A phenylalanine on one of the target's helices stood out in the binding site, a broad hydrophobic surface with glutamates close by. The target was the C-terminal knotted domain of ketol-acid reductoisomerase (NADP(+)) from Helicobacter pylori, and the starting design was a 76-residue minibinder.

Target sequence: SFKEECESDLFGEQAVLCGGLEAIIRMGFETLIKAGYPEELAYFECVHEVKLVADLLHYKGVEGLRKHISNTAEFGAIKNREPMGNLLEKRMQKILKKIQNGSFAKDFLLEKSLNYPRLNTERKALKETKIEQIGEILRAPFNHK

Starting binder: GFLEDLKDLLDKGKEEMKGSKNEEAYKAAADKIMFRGRKVAEDDDESPEIKKKLQDKLTYQAMMLIVVFERLLAKE

Here is the predicted structure of the unmutated complex.
Amino acid sequence: SFKEECESDLFGEQAVLCGGLEAIIRMGFETLIKAGYPEELAYFECVHEVKLVADLLHYKGVEGLRKHISNTAEFGAIKNREPMGNLLEKRMQKILKKIQNGSFAKDFLLEKSLNYPRLNTERKALKETKIEQIGEILRAPFNHK
Amino acid sequence: GFLEDLKDLLDKGKEEMKGSKNEEAYKAAADKIMFRGRKVAEDDDESPEIKKKLQDKLTYQAMMLIVVFERLLAKE
Repeated sequence: SFKEECESDLFGEQAVLCGGLEAIIRMGFETLIKAGYPEELAYFECVHEVKLVADLLHYKGVEGLRKHISNTAEFGAIKNREPMGNLLEKRMQKILKKIQNGSFAKDFLLEKSLNYPRLNTERKALKETKIEQIGEILRAPFNHK
Repeated sequence: GFLEDLKDLLDKGKEEMKGSKNEEAYKAAADKIMFRGRKVAEDDDESPEIKKKLQDKLTYQAMMLIVVFERLLAKE
């Protein structure tokens, strides 16, 4: 139904594709930075590498991805998948509930009526993050090719 | 072919990183890219089109790895 398509589209973008993926990427980057790793390396490992993994998942599924990584990488992933999923489960349920009960839509309509103050503040703050600053530098040699 | 070109590219970076405090980190990352490259090349059941797309992405990863480590070297 139209309702099911709208709700699942909102859920997918908030929980997985736009919100979730960004959160995982930024948390991974920040964890390495706080531990003293160089920004360039943190960006390469946590941000740049995501595209190949996504393409492998797209073309070959999870099983195929597993066949294209080392035993060490696969073992580490297996050890962490369930604990990470357990942390995310309740959050994802809450995201879906707020979509289904209209809470998200109400929040957005208020945001729109005030001319997007939270979006504008976040957009400015994002430009000042280390992940975006180093990312722009590293991507620049490749953006005009 | 693809694997030889990928290895040649990564080996040029390896020579550049000789003596750097990050030399071993570069080698480890390059080895990961080569491993992935071999797995893509070995997949005889995959279509040539998809294989080419994955190979192009691996080449891009190798180039970005070199850029990253060139910046680290410049900071030494």

That phenylalanine, target F44, lay against M64, L65 and V68 of the binder's helix 3. All structures and binding effects described here were computed rather than measured. Each variant was compared with the template, the best design up to that point. Target residues are labelled as such, and all others belong to the binder.

## Variant 1: V40N+L65Y

Carrying V40N+L65Y, the binder was predicted to bind worse than the template. V40 in helix 2 had only grazed target H68, whereas L65 had packed against target F44. No reliable complex emerged. Tyrosine may have been too bulky or polar there, but the two effects could not be separated.

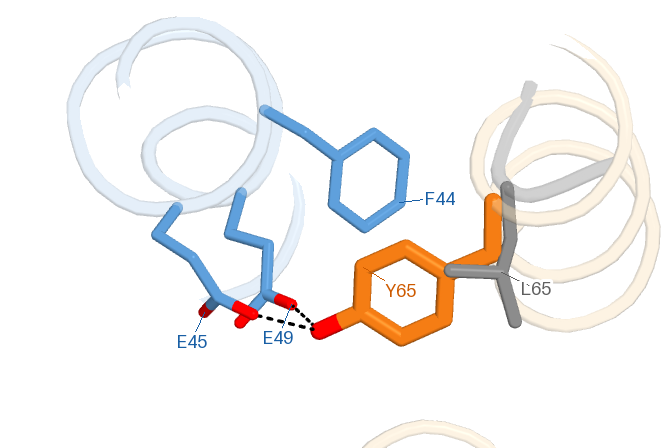
L65Y near target F44, E45 and E49, with the old side chain gray, the new one orange and target residues blue. In every panel, a dashed line is a polar contact in that particular model; the text counts only contacts that most of the models share.

## Variant 2: Y60I

With Y60I swapped in, predicted binding ended up much like the template's. In helix 3, tyrosine had rested on target H48 and F142, while isoleucine merely brushed the histidine. Q61 also shifted from target L52 to target F44. The aromatic ring appeared dispensable, but the template was kept.

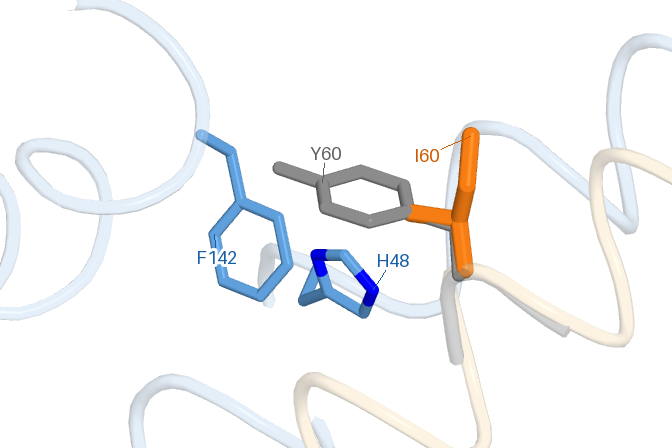
Y60I beside target H48 and F142.

## Variant 3: V40T

Binding computed for V40T was essentially unaltered, and valine stayed. The two similarly shaped side chains both made only glancing contact with target H68, so the added hydroxyl probably had little to act on.

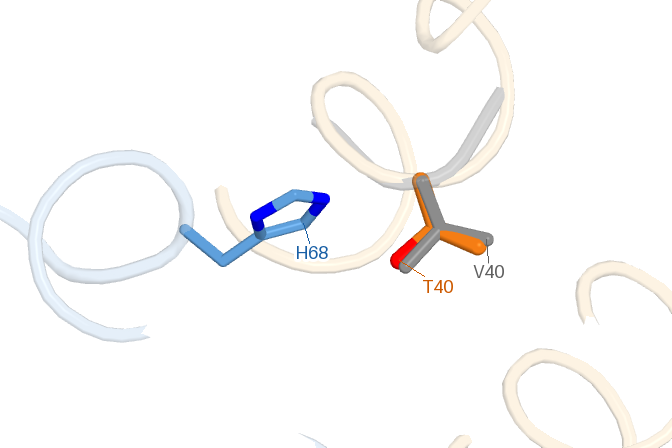
V40T beside target H68.

## Variant 4: D43Q+R71K

The binder carrying D43Q+R71K was expected to bind less well than the template. Loop residue D43 had formed a salt bridge with target K60, and R71 in helix 3 had paired with target E40 while touching target I137. The variant could not be placed with confidence. Either the lost negative charge or lysine's shorter reach could have been responsible.

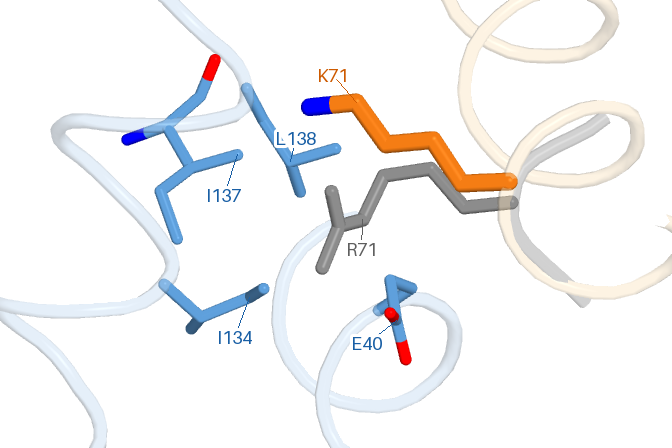
R71K laid onto the template's pose, with target E40, I134, I137 and L138.

## Variant 5: I50V

Swapping in I50V gave a weaker predicted binder. I50, early in helix 3, had leaned on target Y59. Valine is one carbon smaller and may have covered that ring less well, although no dependable structure was available to show it.

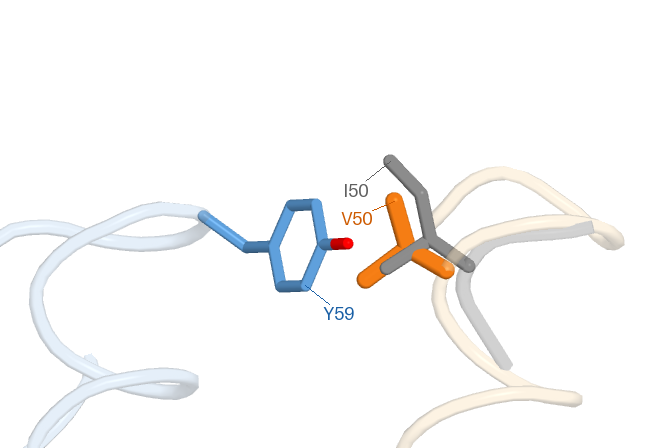
I50V laid onto the template's pose, with target Y59.

## Variant 6: Q61N

Tighter binding was computed for Q61N. Glutamine, midway along helix 3, had packed against target L52, whereas asparagine formed hydrogen bonds with target H48 and E49. The shorter side chain apparently held its amide at a better distance from these polar partners. This variant became the template.

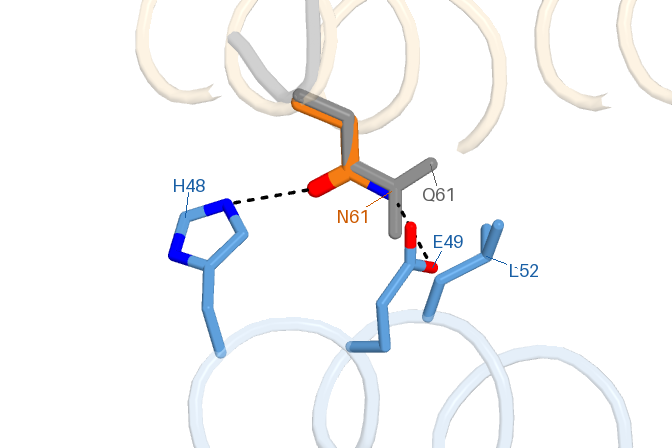
Q61N among target H48, E49 and L52.

## Variant 7: Y60R+L72D

Bearing Y60R+L72D, the binder was predicted to bind far worse than the template. Y60 had contacted target H48 and F142, and L72, late in helix 3, target P38 and E40. The new arrangement was uncertain. Aspartate could have repelled target E40, and arginine may have suited the tyrosine's surroundings poorly, but neither was tested alone.

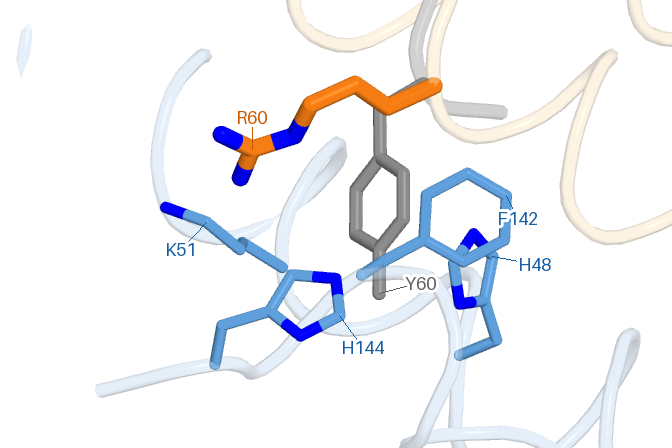
Y60R with target H48, K51, F142 and H144.

## Variant 8: L58I

Once L58I was introduced, the modelled binder bound about as well as the template. Both isomers packed from helix 3 against target L52, suggesting some tolerance of shape, although K57 lost its packing against target D55. Leucine was retained.

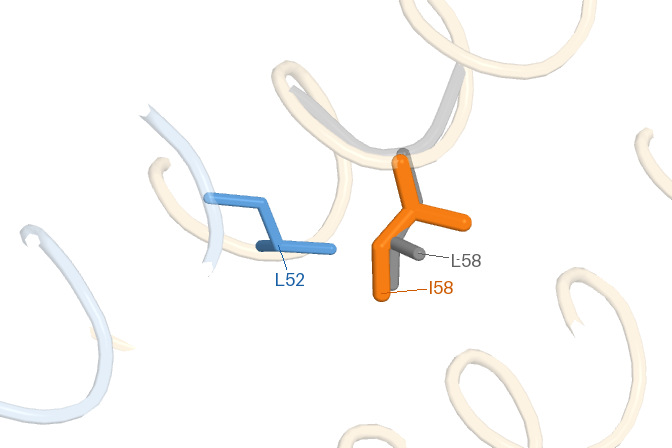
L58I beside target L52.

## Variant 9: I33W

For I33W, the computed binding was weaker. Isoleucine in helix 2 had scarcely reached target F44, while tryptophan pressed against target F44, E49 and L52. N61 gained packing with target H48 but lost its hydrogen bond to target E49, and F69 lost contact with target L41. The large ring seemed to disrupt more than it contributed.

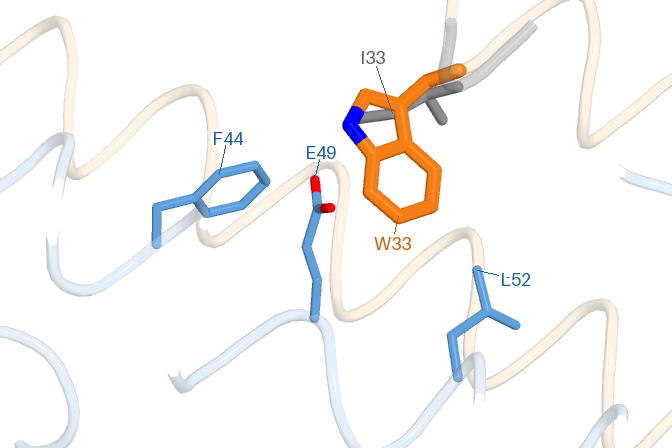
I33W with target F44, E49 and L52.

## Variant 10: K57Q

Carrying K57Q, the binder was predicted to bind far better than the template, which it replaced. In helix 3, lysine had formed a salt bridge with target D55 but sat close to the equally positive target K51. Glutamine hydrogen-bonded to that lysine and packed against both it and target L52. Relief of repulsion probably outweighed the lost salt bridge.

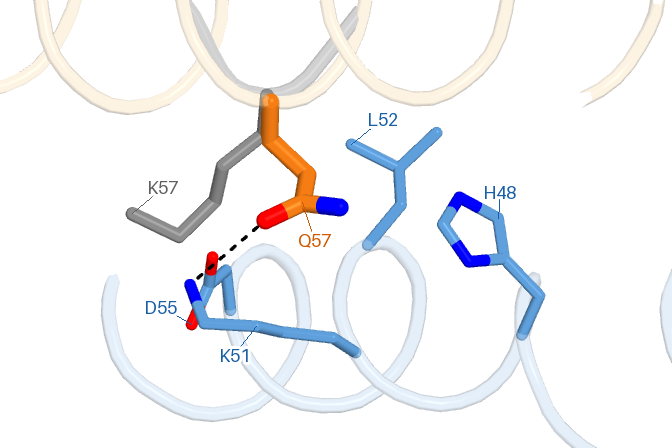
K57Q among target H48, K51, L52 and D55.

## Variant 11: E46Q

Swapping in E46Q left predicted binding about the same, and the template stood. This loop residue's salt bridge with target K60 dwindled to a marginal contact, and R71 stopped packing against target I137. The ion pair seemed to be worth little, as is common for those exposed to water.

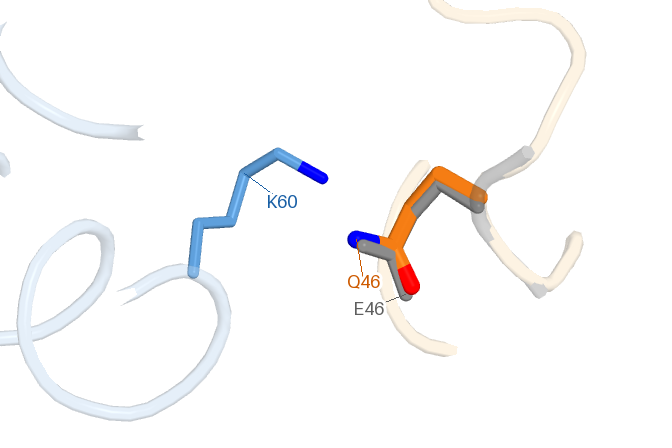
E46Q beside target K60.

## Variant 12: K32R

The computation for K32R showed no appreciable change in binding, so the template was kept. Lysine and arginine each formed a salt bridge from helix 2 to target E45, and in this setting either positive group appeared to serve.

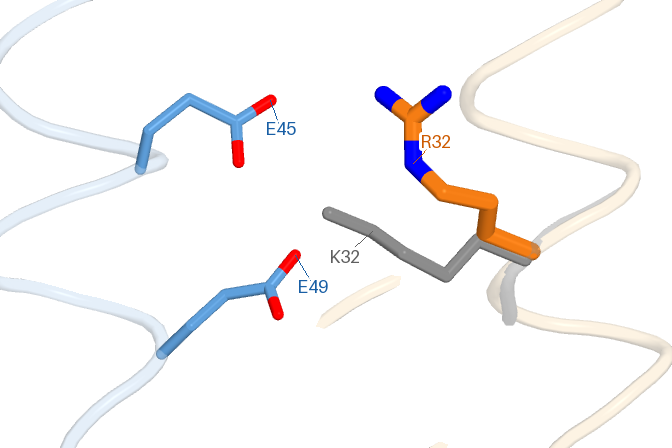
K32R with target E45 and E49.

## Variant 13: F35V+N61Q

With F35V+N61Q, the binder was expected to bind far worse than the template. F35 in helix 2 had covered target loop residues I69 and S70, and N61 had hydrogen-bonded to target H48. No trustworthy pose was obtained. Glutamine had already ranked below asparagine at position 61, and removing the aromatic ring may have added to the cost.

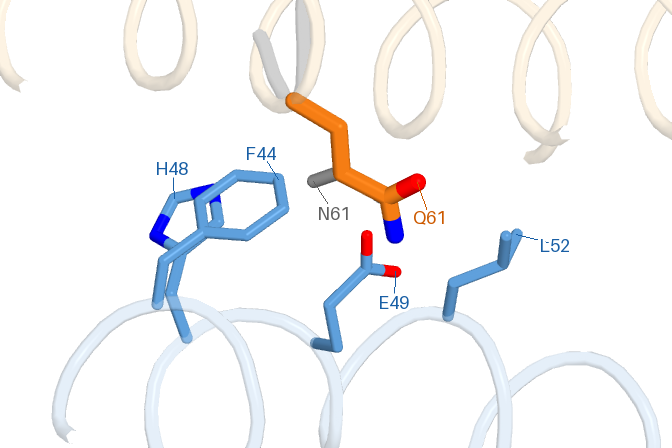
N61Q laid onto the template's pose, with target F44, H48, E49 and L52.

## Variant 14: A29L+K32R

Introducing A29L+K32R produced a stronger predicted binder, and both substitutions were carried forward. A29 in helix 2 had made no consistent contact, whereas leucine lightly touched target L41 and E45. R32 now formed salt bridges with both target E45 and E49. Since K32R alone had been neutral, leucine may have helped by positioning the arginine.

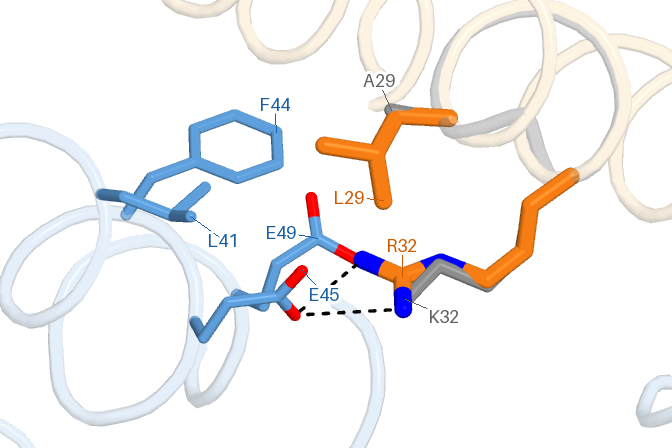
A29L+K32R with target L41, F44, E45 and E49.

## Variant 15: R32K+N61D

Weaker binding was computed for R32K+N61D. Lysine preserved the salt bridges with target E45 and E49. Aspartate kept the hydrogen bond to target H48 but lost the packing there and the bond to target E49, while R36 gained contact with target L52. An acid facing a glutamate was a plausible cause, although R32K could also have contributed.

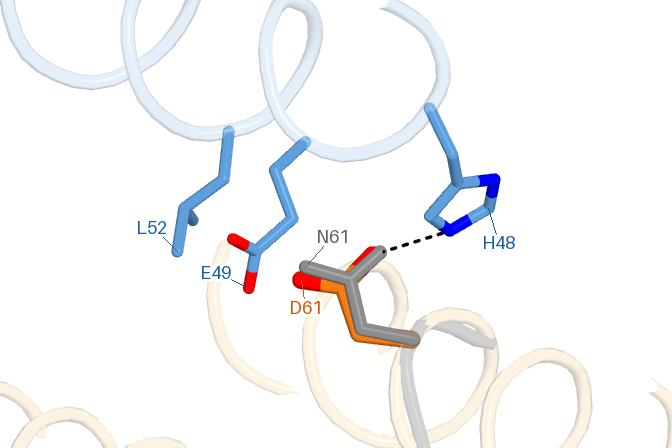
N61D among target H48, E49 and L52.

## Variant 16: E46L

The binder carrying E46L was predicted to bind better and became the template. Leucine gave up the salt bridge with target K60 but still lay against that residue, and nearby D43 gained a hydrogen bond and packing with target H68. Because E46Q had removed the charge without benefit, the gain probably came from nonpolar contact with the lysine's carbon chain and a better-seated loop.

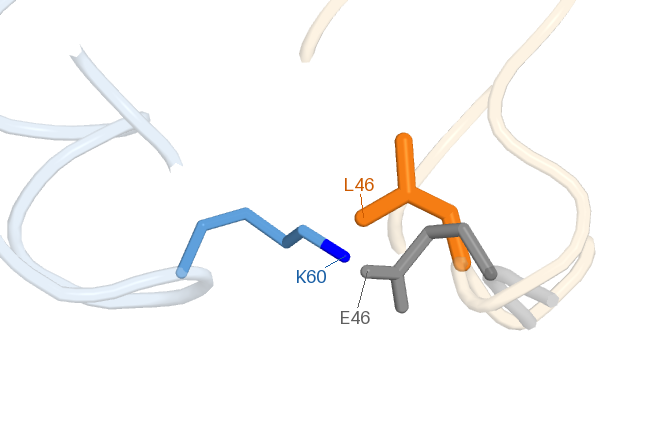
E46L beside target K60.

## Variant 17: L54R

With L54R swapped in, the design ended up a far weaker predicted binder. Leucine in helix 3 had nestled against target D55, L56 and Y59, and arginine kept only the latter two. N61 gained packing with target F44 and L52, but D43 parted from target H68, and L46 from target K60. A long, charged side chain in this largely hydrophobic spot probably unseated the loop.

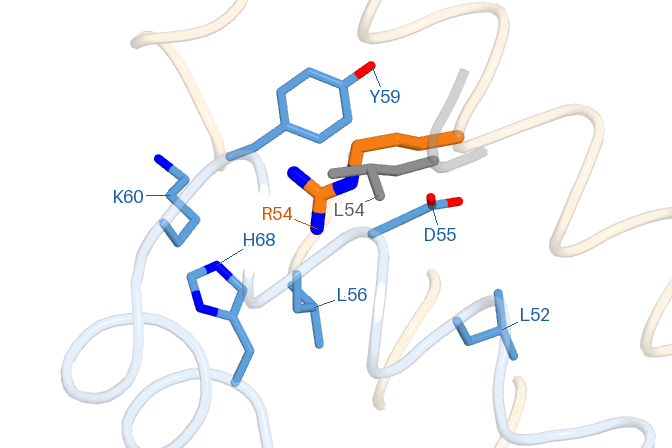
L54R with target L52, D55, L56, Y59, K60 and H68.

## Variant 18: L29A

Computed binding weakened with L29A. The light contacts with target L41 and E45 disappeared, as did the salt bridge between R32 and target E49. This reversal isolated the leucine's contribution and supported the inference that it acted partly through R32.

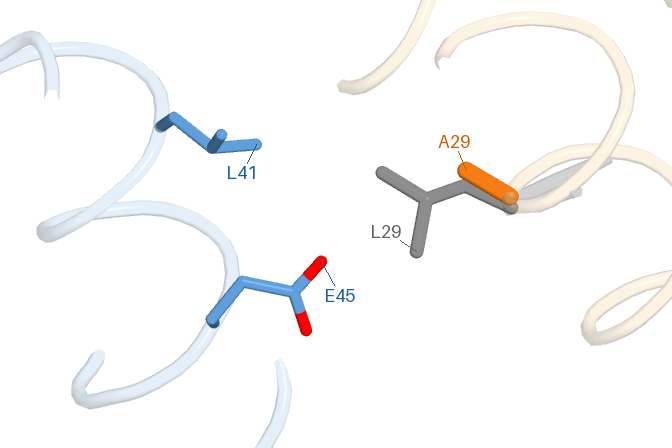
L29A with target L41 and E45.

## The resulting design

The best design was variant 16, which carried A29L+K32R+E46L+K57Q+Q61N and was predicted to bind far better than the starting binder.

Final binder: GFLEDLKDLLDKGKEEMKGSKNEEAYKALADRIMFRGRKVAEDDDLSPEIKKKLQDQLTYNAMMLIVVFERLLAKE

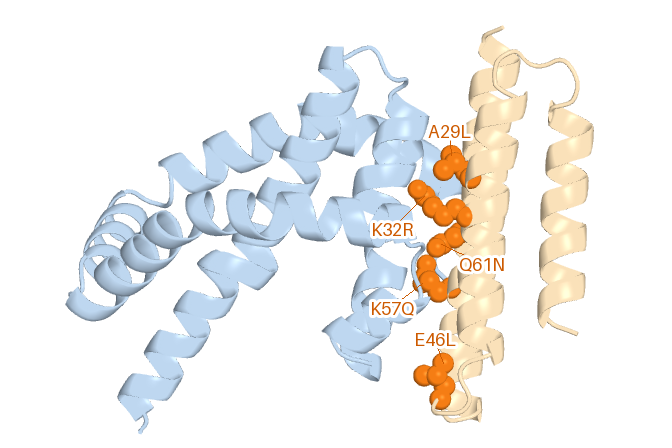
The whole final complex, with the target pale blue, the binder pale orange and side chains that differ from the start as orange spheres.

The predictions favored a largely hydrophobic face on helix 3. I50, L54 and L58 covered target L52, L56 and Y59, while M64, L65 and V68 gathered around target F44. Within this face, neutral amides were preferred: Q57 beside target K51, and the shorter N61 beside target H48 and E49. Positive side chains met the target's acids, with R71 and K75 at target E40, R36 at target E49, and R32, apparently supported by L29, at target E45 and E49. F35 rested on a target loop, and leucine was the best residue tried at position 46, against target K60.

Y60I, V40T and L58I were tolerated. The predictions disfavored a smaller side chain at position 50, a bulky ring at 33 and positive charge at 54 or 57. Less certainly, because they appeared only in paired substitutions, acids at 61 and 72 were also disfavored.